The target is a transcriptional regulator from Verrucomicrobiota, possibly a single domain of it.

Target sequence: MITLGTTLRCNLPPRHIWVVLSDPQRTGGDILMVNMTSLTEECVDDLCVLGPEDFDLLTHKTTVAYSRHRAGPIAGLQGLIDNGSFSVVKPVARAMLLKILDGARKSPQLPAARKALLG

Starting nanobody, numbered sequentially along the chain: QVQLVESGGGLVQAGGSLRLSCAASGRTFSFNGDGWFRQAQGKEREFVATIEWSDGDTYYTNSVKGRFTISRDDATNTVYLQMNSLKPEDTAIYYCAAIRDDDDEETSFDSAKFYWGQGTQVTVSS

All structures and binding effects described here are computed, and none has been measured.

The first step pairs T58H in CDR2 with F109S in CDR3, and the complex is predicted to be far more loosely bound. The variant has no reliable pose. In the starting design, binder T58 only grazes target R15, whereas the F109 ring lies against target I31, M33, R70, A71, G72, G76 and L77. Serine is too small and polar to cover that largely nonpolar surface, which makes F109S the likelier cause, though the mutations are not tested separately. Both are dropped.

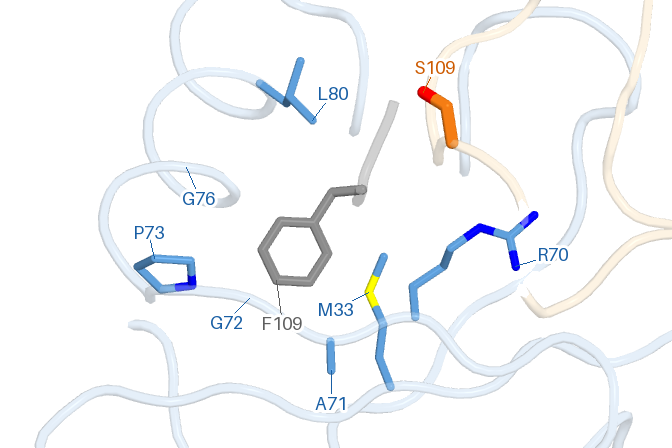
F109S, with the variant laid onto the earlier pose, shows the old side chain in gray, the new one in orange and target residues, including M33, R70 and G76, in blue. Only one of the repeated predictions is pictured each time, with dashes for its possible hydrogen bonds; the text follows the consensus of the predictions, so the two can differ.

The CDR3 variant S108E roughly maintains its predicted affinity. Binder S108 hydrogen-bonds through its backbone to target R70, while the glutamate only brushes R70, A71 and P73. Nearby, binder E105 loses its hydrogen bond to target R70, and E106 loses those to H69 and A71. This stretch of CDR3 apparently can give up those bonds at little net cost. S108 stays.

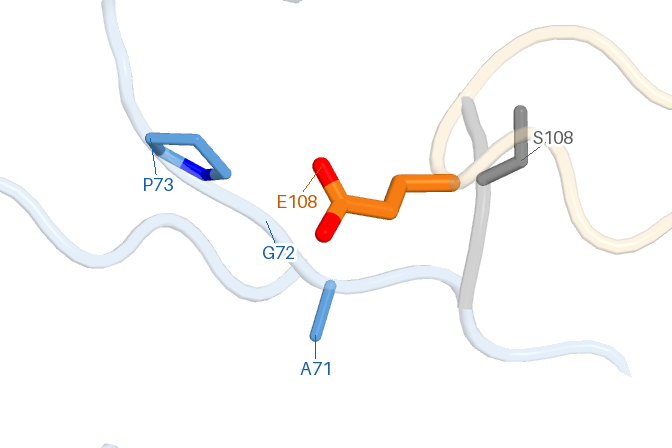
S108E is shown with target A71, G72 and P73.

Judged against the starting design, the CDR3 variant D110L has a firmer predicted hold on the target. The aspartate rests against L80 on a target helix, a poor partner for a charged group. Leucine keeps that contact and also reaches target L12 and F86, while binder F109 gains contact with target P73. Replacing a carboxylate with hydrocarbon among these hydrophobic residues plausibly explains the gain. The variant becomes the best design so far.

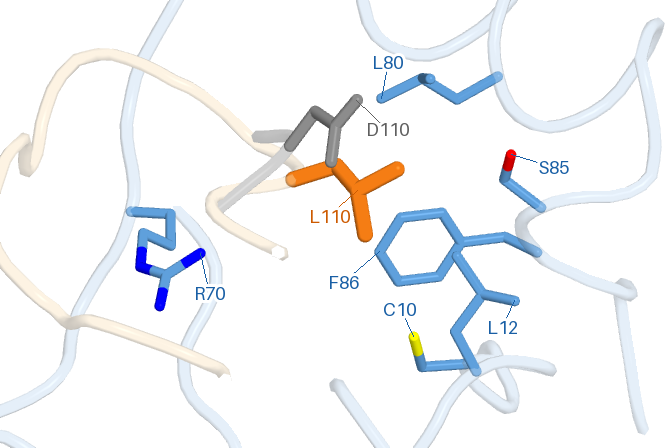
D110L is shown among target residues including L12, L80 and F86.

S111W, placed next door in the best design so far, shifts predicted binding unfavorably. The serine hydrogen-bonds to target R70. Tryptophan instead leans on target C10, W18 and R70, and binder L110 loses its contact with target L12. The large ring may find its own contacts at the expense of its neighbor's fit. S111 is retained.

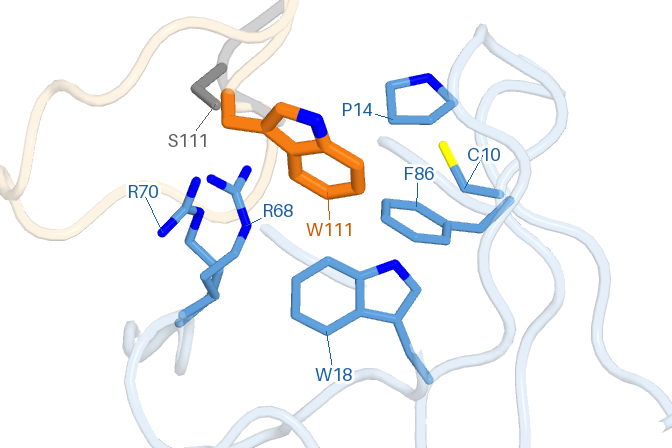
S111W is shown with target residues including C10, W18 and R70.

With Y59K in CDR2 and D101K in CDR3, the modelled complex seems much more loosely bound. No dependable pose emerges. Before the change, binder Y59 lies against target N11 and R15, and binder D101 touches target P14 and forms a salt bridge with R68. Each lysine therefore brings positive charge near a target arginine, and D101K removes an attraction as well. Repulsion is a reasonable explanation, but the blame cannot be divided. Neither lysine is kept.

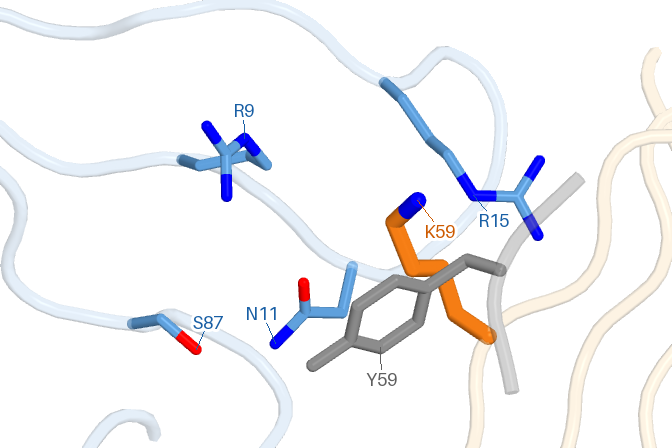
Y59K is shown with target R9, N11, R15 and S87.

For the variant combining G33D in CDR1 with T58N in CDR2, predicted affinity falls sharply. Its placement on the target is uncertain. Binder G33 makes only glancing contact with target P13, as T58 does with R15, so the old contacts explain little. An aspartate may be hard to fit where glycine had no side chain, but T58N could also contribute. Both are discarded.

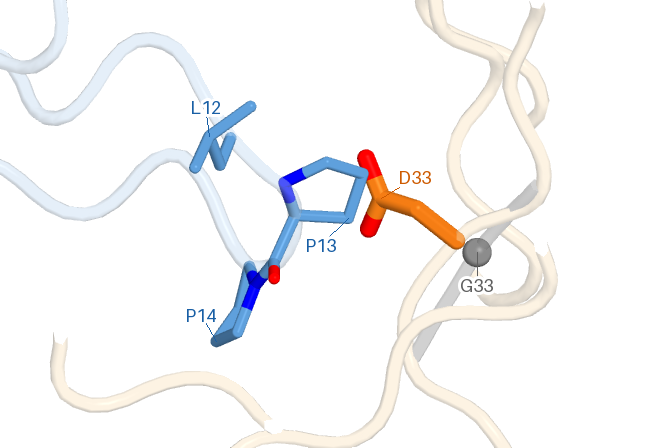
G33D is shown near target L12, P13 and P14, with the variant laid onto the earlier pose.

Compared with the best design so far, the variant carrying G33V and S111D is predicted to hold the target far more loosely. It also lacks a trustworthy pose. Valine adds branched bulk near target P13, and aspartate replaces the serine that hydrogen-bonds to target R70. An acid beside an arginine looks reasonable, so suspicion falls on binder position 33, where both a charged and a nonpolar replacement accompany large losses. Neither is tested alone, however. G33 and S111 remain.

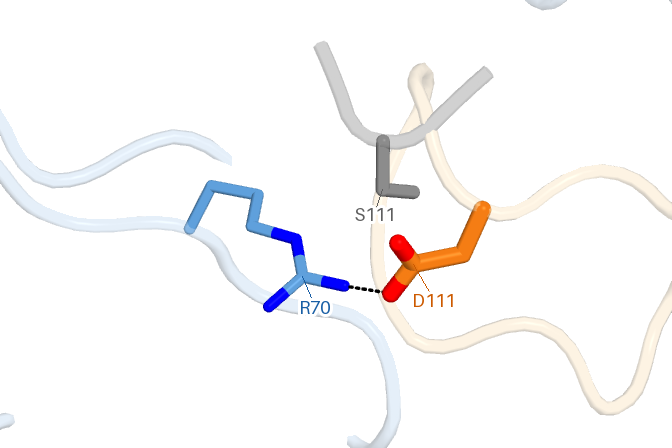
S111D is shown with target R70.

D101E and A112Q, introduced together into CDR3, shift predicted binding favorably. The longer glutamate preserves the aspartate's contact with target P14 and its salt bridge to R68. Binder A112 has no lasting contact with the target, but glutamine lies along L12 and P13 and hydrogen-bonds to their backbone. Binder S111 loses its bond to target R70, so that bond appears dispensable. The new contacts point to glutamine as the source of the gain, although the pair cannot be separated. Both join D110L in the best design so far.

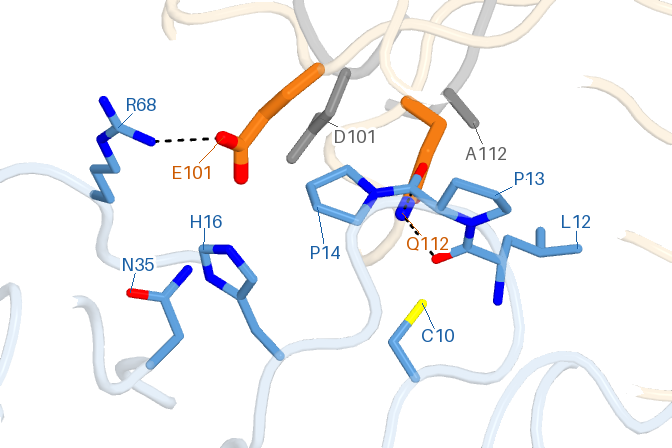
D101E and A112Q are shown with target residues including L12, P13, P14 and R68.

With N32Q in CDR1, the predicted complex seems about as tightly bound. Glutamine sits against target P13 and P14 just as asparagine does. The extra methylene seems to be tolerated without reaching anything new, and N32 stays.

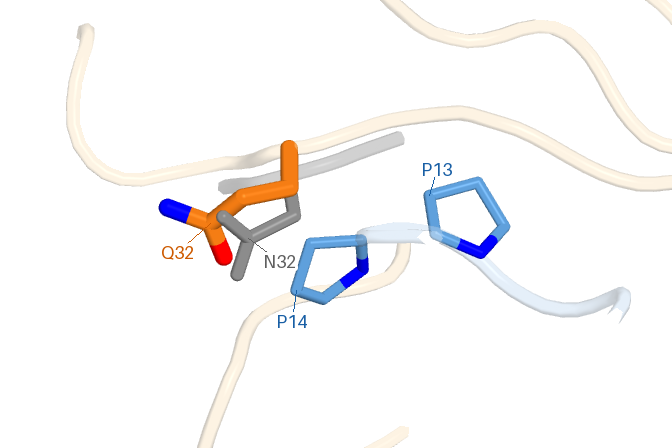
N32Q is shown with target P13 and P14.

The next step combines T50N in CDR2 with D103Y in CDR3, and computed affinity drops steeply. The variant cannot be positioned with confidence. In the best design so far, binder T50 hydrogen-bonds to the backbone of target N11 and fits against L12 and P13, while binder D103 forms a salt bridge with target R68. Asparagine lacks threonine's methyl group, and tyrosine lacks the negative charge, so either could be responsible. Neither is carried forward.

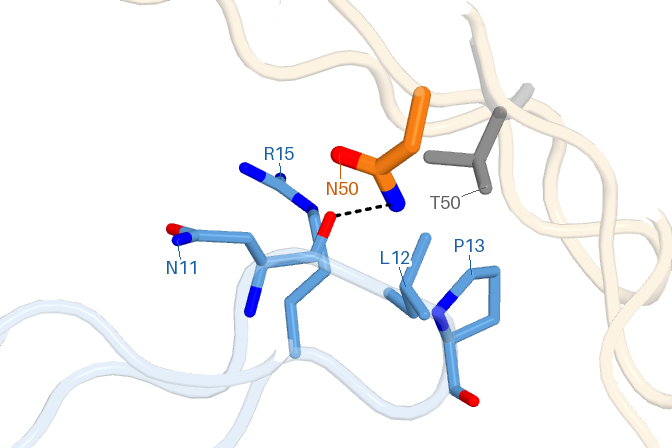
T50N is shown with target N11, L12, P13 and R15.

Against the best design so far, the CDR3 variant I99L has a much looser predicted hold. This mutation alone leaves the binder without a reliable pose. Binder I99 rests on target P13, and leucine has the same size and much the same hydrophobicity, so that contact does not readily explain the loss. Isoleucine's branch next to the backbone may matter for the fit against the proline or for the shape of CDR3. I99 is kept.

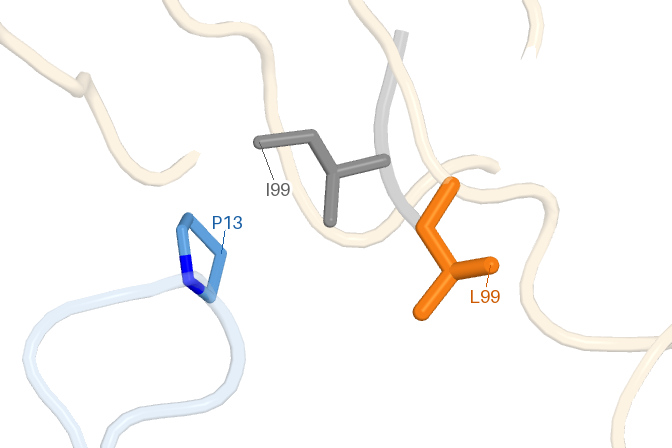
I99L is shown with target P13, with the variant laid onto the earlier pose.

D102E, placed in CDR3, leaves predicted binding about where it was. Either acid only skims target R70, which suggests that the position is peripheral. Binder framework residue F37 loses contact with target L12, at no evident cost. D102 stays.

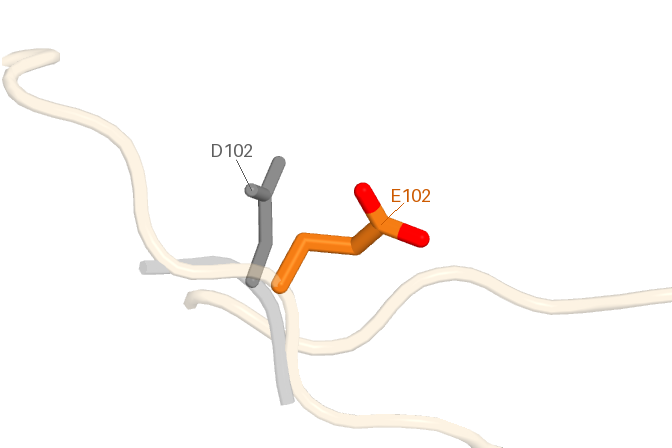
D102E is shown with no target residue close enough to be drawn.

With N32L and Q112L together, the complex is expected to be far more loosely bound. Binder L32 keeps target P13 but loses P14. Binder L112 touches only target L12, having no amide to bond with the backbone of L12 and P13. Elsewhere, binder E101 leaves target P14, and D103 loses its salt bridge to R68. Binder F47 and Y59 gain contacts with target N11, and S111 regains its bond to R70, but these do not compensate. The result fits an anchoring role for Q112, although N32L may share the blame. Both mutations are dropped.

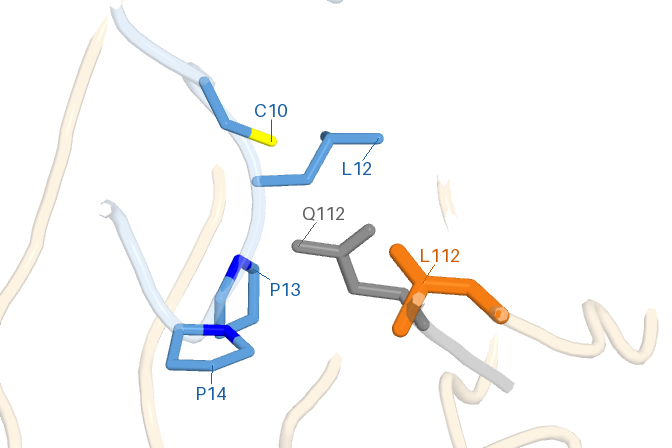
Q112L is shown with target C10, L12, P13 and P14.

The CDR2 variant I51L keeps roughly the same predicted affinity. Both side chains make only marginal contact with target P13. The swap that is so costly at binder position 99 is tolerated here, perhaps because this residue has little part in the fit. I51 remains.

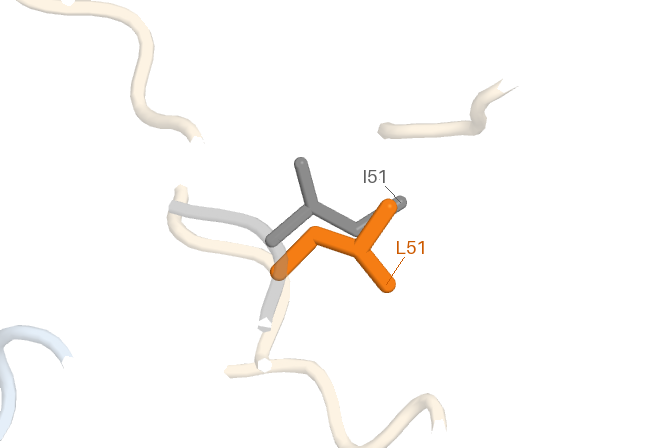
I51L is shown with no target residue near enough to appear.

Judged against the best design so far, the CDR3 variant F114L holds the target more firmly in the prediction. Leucine contacts target L12 just as phenylalanine does, and the differences appear in the binder's framework. There, E46 now meets target N83, while F47 touches target N11 and forms a backbone-to-backbone hydrogen bond with N83. The smaller side chain may let the framework settle closer to the target. F114L is kept.

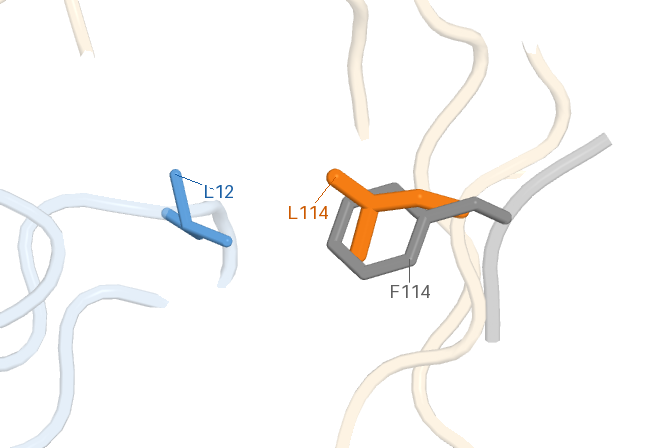
F114L is shown with target L12.

The best design overall carries D101E, D110L, A112Q and F114L, all in CDR3. It is predicted to bind far better than the starting design, with moderate confidence in the modelled interface.

Final sequence: QVQLVESGGGLVQAGGSLRLSCAASGRTFSFNGDGWFRQAQGKEREFVATIEWSDGDTYYTNSVKGRFTISRDDATNTVYLQMNSLKPEDTAIYYCAAIREDDDEETSFLSQKLYWGQGTQVTVSS

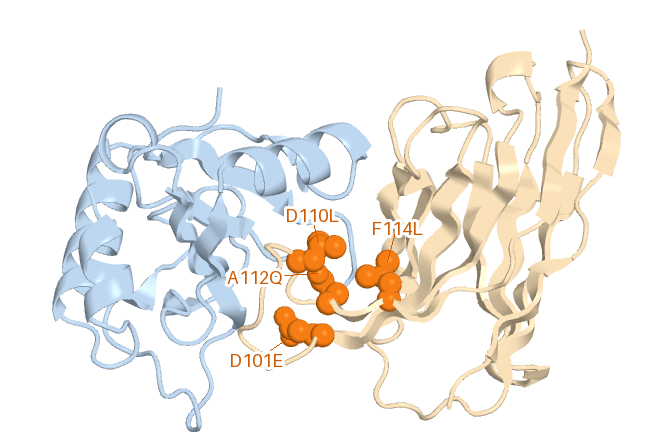
The final complex is shown with the target in pale blue, the binder in pale orange and the side chains that differ from the start as orange spheres.

The predictions favor a binder that closely surrounds the target loop from N11 to P14. Target L12 and P13 take nonpolar contacts from binder I99, L110 and L114, with F37 and F47 contributing from the framework. Shape matters here, with isoleucine preferred at binder position 99 and leucine over phenylalanine at 114. The loop's backbone offers hydrogen bonds to binder T50 and Q112, so these positions appear to need polar side chains.

Beside that loop, the models favor leucine at binder position 110, against target L80 and F86, and support keeping the F109 ring on the surface around target I31, M33 and L77. The target's arginines are met by acids, with binder E101 and D103 at R68 and D57 at R15, although D57 is never varied. The mutations tried at binder positions 51, 102 and 108, like N32Q, make little predicted difference.

The clearest mutations to avoid are I99L and S111W, each unfavorable on its own. Evidence from paired mutations also argues, less firmly, against shrinking binder F109, adding a side chain at G33, replacing T50, T58 or D103, putting leucine at 32 or 112, or bringing lysine near target R15 and R68.